# Mutating a minibinder against Nocardia RNA polymerase subunit beta

The target is DNA-directed RNA polymerase subunit beta from Nocardia.

Target sequence, possibly a single domain: MCGLAAVVRPGTGRIVMPAGSVWALRMTAGLGQAVRHDLHSRRYAVGPIVSHPRSGTWTFLVRPDLPESDRLFAQLYGVGVAVHRYGGEIALPSPGDRPFTMRQWVEPLRDRFRPSAAMVVAAVSRCLPVGKIDLRLLDDEPTAR

Starting binder: DSEDEDYIDNLKRYLKILERNNASQKAVDELKKIYERAKASMPKHDPDALEKLELEAMKVLASLQ

Here is the predicted structure of the unmutated complex.
């Protein structure tokens, strides 16, 4: 077991895990590729990444360490990054998935490691024009877990 | 809790942000339409549809830059 509370959803056969114990940062595939490259070039461990071909997005599984900031989340949404948290589920690649239309691992799930969400957001900011994300918003204390 | 609910909760949060920051009524109306389509999609349990609606919502927020 990889430290995830993953379950098979009845009726669909999809494998899901609760997002509340792990947050997800969903972003466009192009941005996700740039962020993965940026983290690798800085020798950070990237953690698990899922591709969602039908929506053209990648999902980074991360630790829930962002402050509850409406401004930060709106800035992220405005550059194509969604934060998923608080009791939701994240669909994982499943054995029954078909190629080309189903979720796939970009970075496999190997262990319990998850990078800091704040660190991934910093990488997002580095991959964008200056001033799109105010990184000082990351210095606020998280309001709740 | 389900993945579908997480998408709906995100849309609600962004709608509240737009309203509290006096965003244009055009942007508020567009996000409300996306939110209603997302709620209508929930009984189908189609997270791929919700993922696409989330991208539409992101474009609304991006247009406010």

All structures and outcomes here are computed predictions rather than measurements, and real binding may differ.

## Step 1: N10T/R13K

Q: The starting binder is the first template, the design against which mutations are judged. On its first helix, N10 hydrogen-bonds to the backbone of target V83, while R13 rests on target F73, near the like charge of R85. What does N10T/R13K do?

A: Predicted binding is greatly reduced, and the template stays. The variant has no reliable placement on the target. Threonine may be too short to reach the backbone, but the two mutations cannot be judged separately.

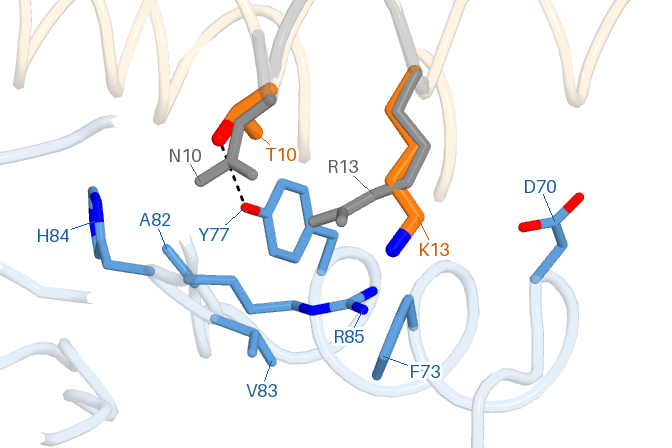
N10T/R13K near target F73, V83 and R85, with old side chains gray, new ones orange and target residues blue. Throughout, dashed lines are the polar contacts of just the one model drawn; a bond that most other predictions lack is treated as absent in the text.

## Step 2: K52L

Q: On the binder's third helix, K52 only grazes target R54. How does leucine fare there?

A: K52L comes out behind in the prediction and is dropped. Its position on the target is uncertain, and lysine's faint contact does not explain the loss.

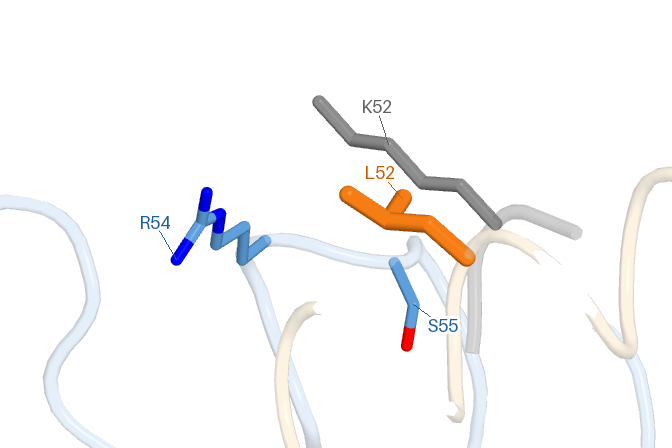
K52L beside target R54 and S55.

## Step 3: E51Y/A62R

Q: Binder E51 forms salt bridges with target R26 and R103 and hydrogen bonds with H52 and S55. Binder A62 sits against target G78. What follows from E51Y/A62R?

A: The pair is expected to hurt and is not kept. No dependable complex emerges. Removing a negative charge between arginines is a plausible cause, although the binder's new R62 could also contribute.

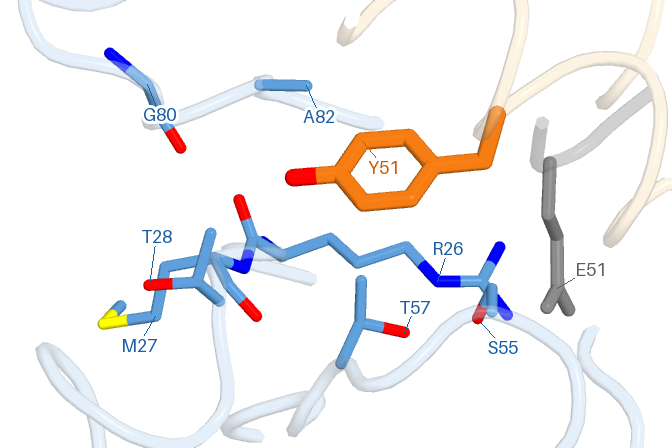
E51Y near target R26, S55 and T57.

## Step 4: E54R

Q: Binder E54, on the third helix, makes a salt bridge with target R26, hydrogen-bonds to H84 and touches Y77 and A82. What if its charge is reversed?

A: Predicted affinity is far lower, so E54 stays. The binder no longer docks convincingly, probably because attraction to target R26 turns into repulsion.

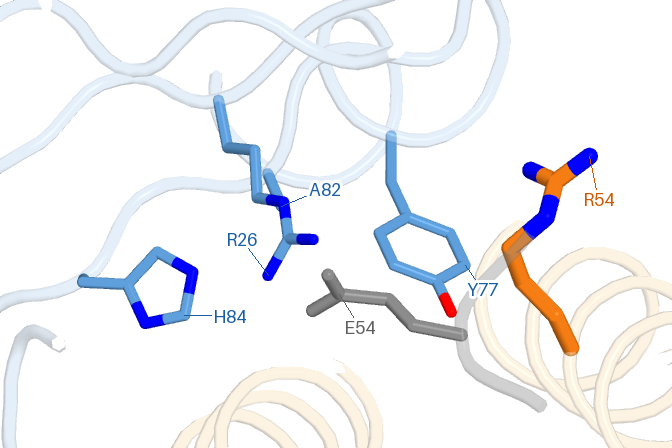
E54R among target R26, Y77, A82 and H84.

## Step 5: D6I

Q: Early in the binder's first helix, D6 lies against target H84. What happens with hydrophobic isoleucine in its place?

A: The modelled interface deteriorates sharply, and D6I is discarded. Its contacts are too uncertain to read. The site may prefer a polar group, and isoleucine's branching near the backbone may also be awkward here.

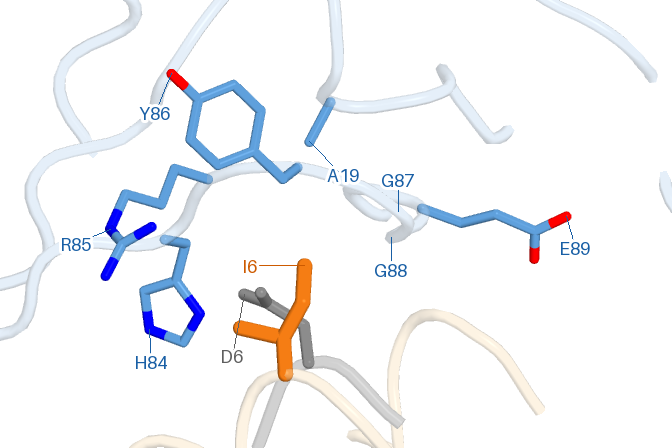
D6I near target H84, Y86 and G88.

## Step 6: E51N

Q: Asparagine is shorter than glutamate and neutral, but still forms hydrogen bonds. How does it compare with binder E51, which reaches target R26, H52, S55 and R103?

A: Predicted binding is reduced, leaving the template as it is. No clear binding mode is found, which suggests that polarity cannot replace glutamate's charge or reach.

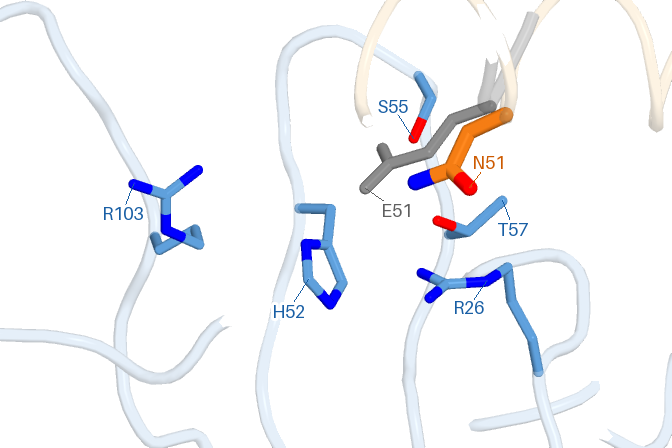
E51N with target R26, H52, S55 and R103.

## Step 7: R13S/L61K

Q: Binder R13 touches target F73 close to R85, and binder L61, late in the third helix, leans on target Y77. What is the effect of R13S/L61K?

A: This variant comes out far behind in the prediction and is set aside. It cannot be placed reliably. Lost packing on either aromatic ring could outweigh any relief of charge repulsion, though neither mutation is tested alone.

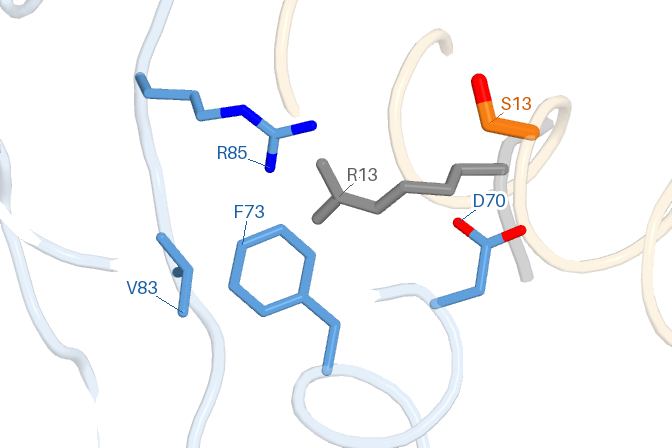
R13S laid onto the template's pose, near target D70, F73 and R85.

## Step 8: M58Y

Q: From the binder's third helix, M58 nestles against target Y77, G80, V81 and A82. How does this patch respond to tyrosine?

A: Predicted affinity is much lower, and methionine remains. The model gives no trustworthy arrangement of the pair. A rigid ring may be unable to follow a surface that flexible methionine fits.

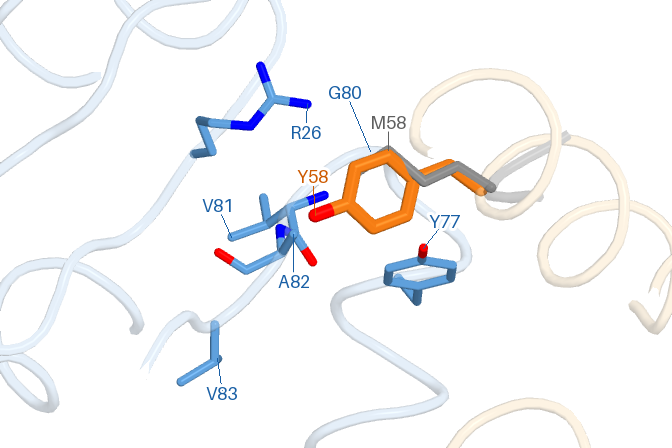
M58Y overlaid on the template's pose, with target Y77, G80, V81 and A82.

## Step 9: D6Y/I17W

Q: Along the binder's first helix, D6 meets target H84, and I17 meets target D70 and A74. What comes of making both aromatic with D6Y/I17W?

A: The combination is expected to hurt badly and is rejected. Where the variant would sit is unclear. Either large ring might crowd the helix away from the target.

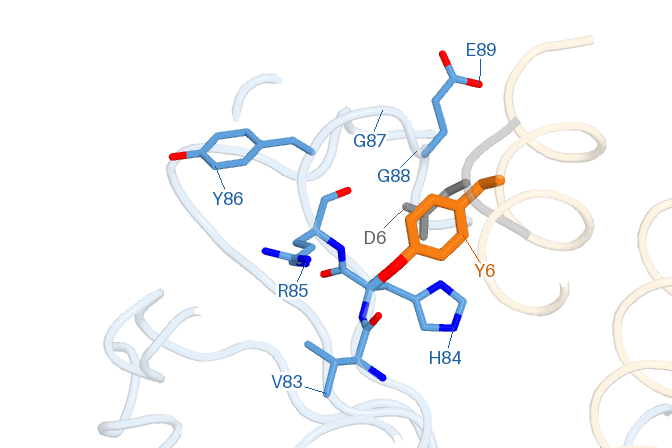
D6Y beside target H84, R85 and Y86.

## Step 10: E51Q

Q: Glutamine has nearly the shape of glutamate, without the charge. What does it do in place of binder E51, the partner of target R26, H52, S55 and R103?

A: Predicted binding falls steeply, so E51 is retained. Docking is again uncertain. Since length is preserved, the missing charge is the likeliest cause, though nothing in the contacts explains why glutamine fares worse than asparagine.

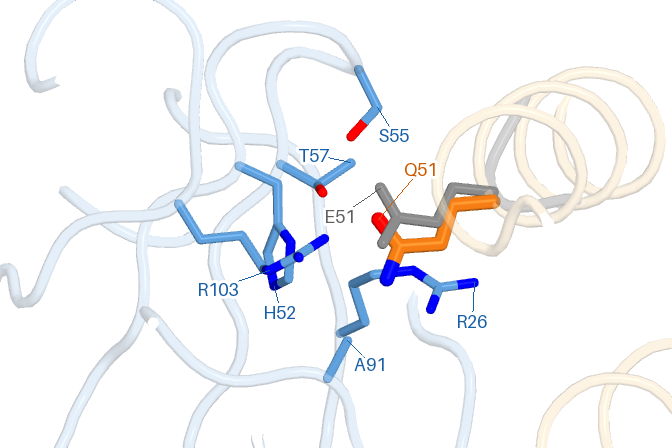
E51Q among target R26, H52, S55 and R103.

## Step 11: Y7M/I17V

Q: On the first helix, binder Y7 hydrogen-bonds to target R26 and lies against both it and H84. Binder I17 touches target D70 and A74. Where does Y7M/I17V land?

A: Predicted binding is essentially unchanged, and the template is not replaced. Binder M7 has no lasting target contact, while V17 keeps isoleucine's partners. Binder E54 loses touch with target A82, but binder R13 and Y14 gain packing on target D70 and A74 respectively, perhaps offsetting the losses.

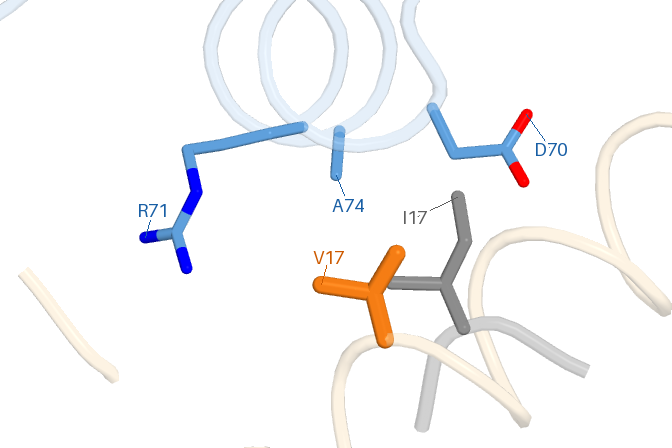
I17V near target D70, R71 and A74.

## Step 12: D1M

Q: In the loop at the binder's start, D1 brushes target Y86, G88 and E89. What does methionine change?

A: The modelled interface improves, and D1M enters the template. Binder M1 forms a backbone-to-backbone hydrogen bond with target E89, and binder E3 gains contact with target Y86. That bond needs no particular side chain, so the benefit may come from removing a negative charge near target E89 and letting the terminus approach.

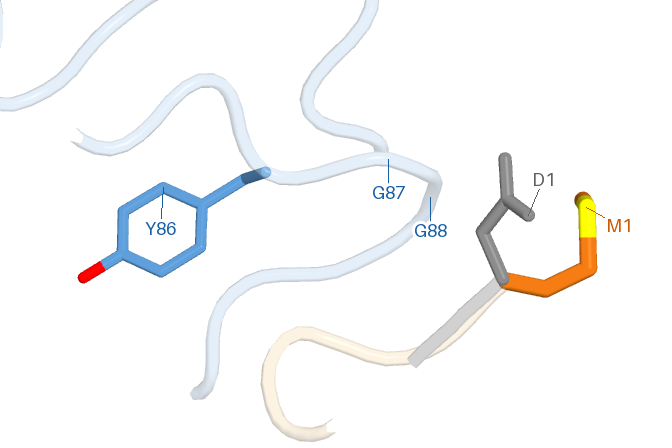
D1M beside target Y86, G87 and G88.

## Step 13: V28I/A62G

Q: In this template, binder V28 on the second helix has no persistent target contact, and binder A62 only skims target G78. How does V28I/A62G compare?

A: It comes out ahead in the prediction, and both mutations carry forward. Binder I28 still lacks a steady contact and G62 still skims target G78, so local contacts do not explain the gain. Elsewhere, binder R13 gains a salt bridge with target E68, possibly through a small shift of the helices caused by either mutation.

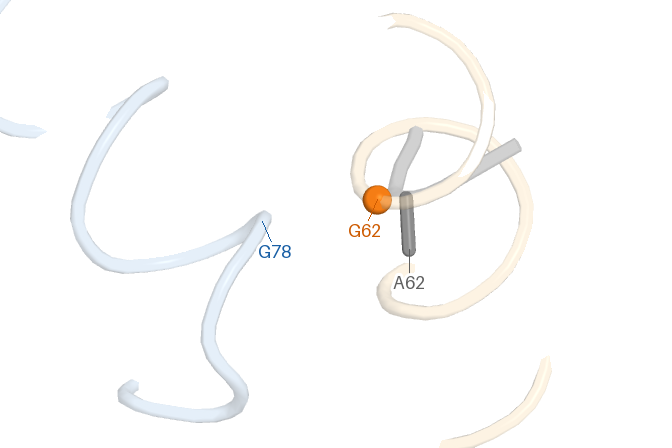
A62G next to target G78.

## Step 14: D6V

Q: Binder D6 still rests on target H84. What happens with valine, which is smaller than the isoleucine tried earlier?

A: Predicted affinity is lower, and D6 stays. Binder V6 touches target H84 and G88, but binder M1 loses its packing on target G87. As with isoleucine, added hydrophobic surface seems a poor trade for a small polar side chain.

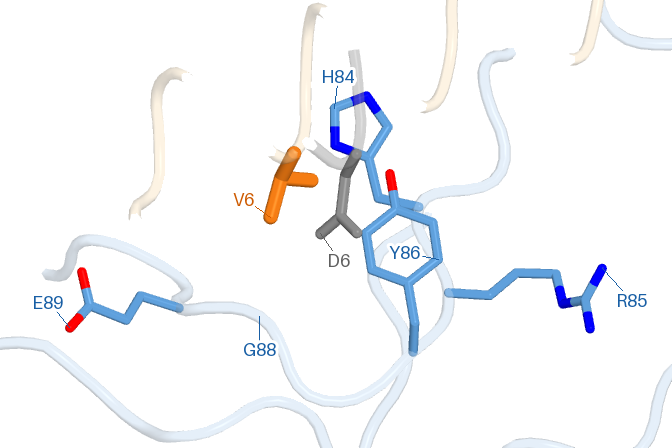
D6V near target H84, Y86 and G88.

## Step 15: E51F/L55F

Q: Binder E51 now touches target R26, hydrogen-bonds to H52 and S55 and pairs with R103. One turn along, binder L55 covers target S55 and T57. What results from E51F/L55F?

A: The modelled interface deteriorates severely, and neither mutation is kept. No credible bound structure appears. Phenylalanine cannot make glutamate's polar bonds, a likely cost in line with the other substitutions at 51, and extra bulk at 55 may add to it.

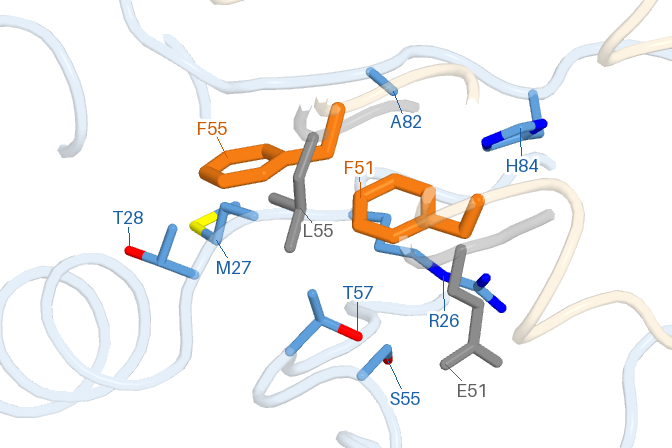
E51F/L55F with target R26, S55 and T57.

## Step 16: E54Q

Q: Binder E54 retains its salt bridge to target R26, its hydrogen bond to H84 and its contacts with Y77 and A82. What if it becomes neutral glutamine?

A: E54Q is expected to hurt greatly, so the template holds. The binder's placement becomes unreliable. With both reversal and neutralization costly, the negative charge itself appears to matter.

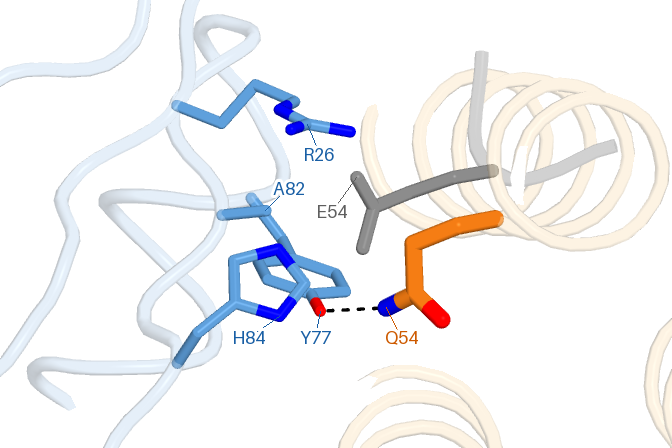
E54Q among target R26, Y77, A82 and H84.

## Step 17: L61V

Q: In the template, binder L61 lies against target A74 and Y77. What does shortening it to valine do?

A: Predicted binding is improved, and L61V joins the template. Binder V61 keeps only target Y77. On the first helix, binder N10 gains contact with target H84, and binder R13 and Y14 hydrogen-bond to the backbone of target V83. That arginine gives up its salt bridges with target E68 and D70 and its packing on F73. A smaller, still hydrophobic residue may let the binder settle closer to the target strand.

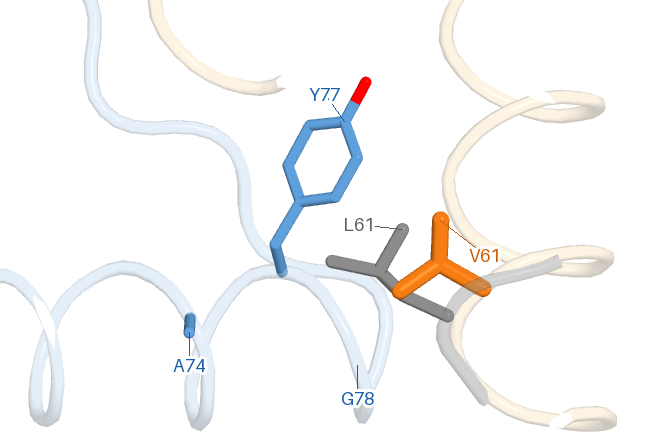
L61V near target A74, Y77 and G78.

## Step 18: M58F

Q: Binder M58 continues to contact target Y77, G80, V81 and A82. How does phenylalanine, which lacks tyrosine's hydroxyl, fare here?

A: M58F comes out far behind in the prediction and is not adopted. The ring keeps those partners and adds target M27, and binder D6, Y14 and L31 gain packing too. However, the hydrogen bonds from binder D6 to target H84 and from binder N10 to target V83 disappear, as does binder E54's contact with target A82. Aromatic bulk probably disturbs the fit, at a cost that extra packing does not repay.

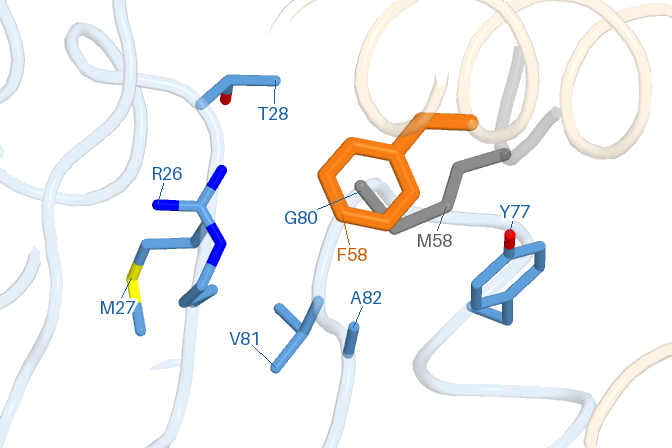
M58F with target M27, Y77, G80, V81 and A82.

## The final design and what this target favors

The best design carries D1M/V28I/L61V/A62G. It comes out far ahead of the start in the prediction, with a confidently modelled interface.

Final binder: MSEDEDYIDNLKRYLKILERNNASQKAIDELKKIYERAKASMPKHDPDALEKLELEAMKVVGSLQ

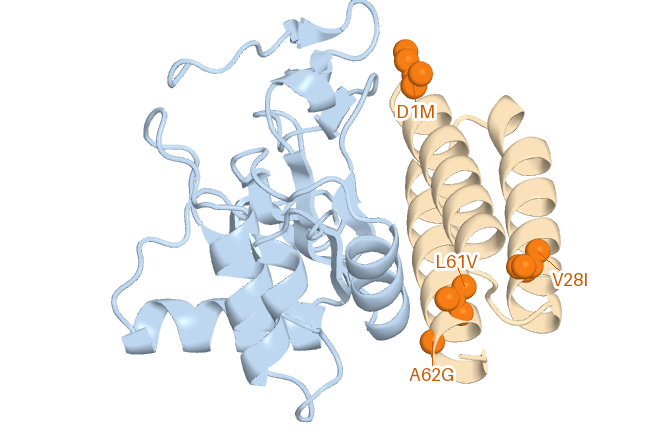
The final complex, with the target pale blue, the binder pale orange and side chains that differ from the start as orange spheres.

The predictions favor glutamates at binder positions 51 and 54. In the final model, E51 engages target R103, H52 and S55, while binder E54 engages target R26 and H84. Even glutamine at either position greatly reduces predicted binding.

Around target Y77, they favor hydrophobic side chains of modest size: flexible methionine at binder position 58, and valine over leucine at 61.

Along the target strand at V83 and H84, the favored design offers hydrogen bonds from binder D6, N10, R13 and Y14, although only D6 is tested alone. Methionine is preferred to aspartate at binder position 1. V28I/A62G is favored as a pair, and Y7M/I17V is tolerated.

The predictions argue against removing the charge at binder position 51 or 54, placing aromatic rings at 58, making position 6 hydrophobic, or replacing K52 with leucine. They also caution against adding packing at the expense of existing hydrogen bonds.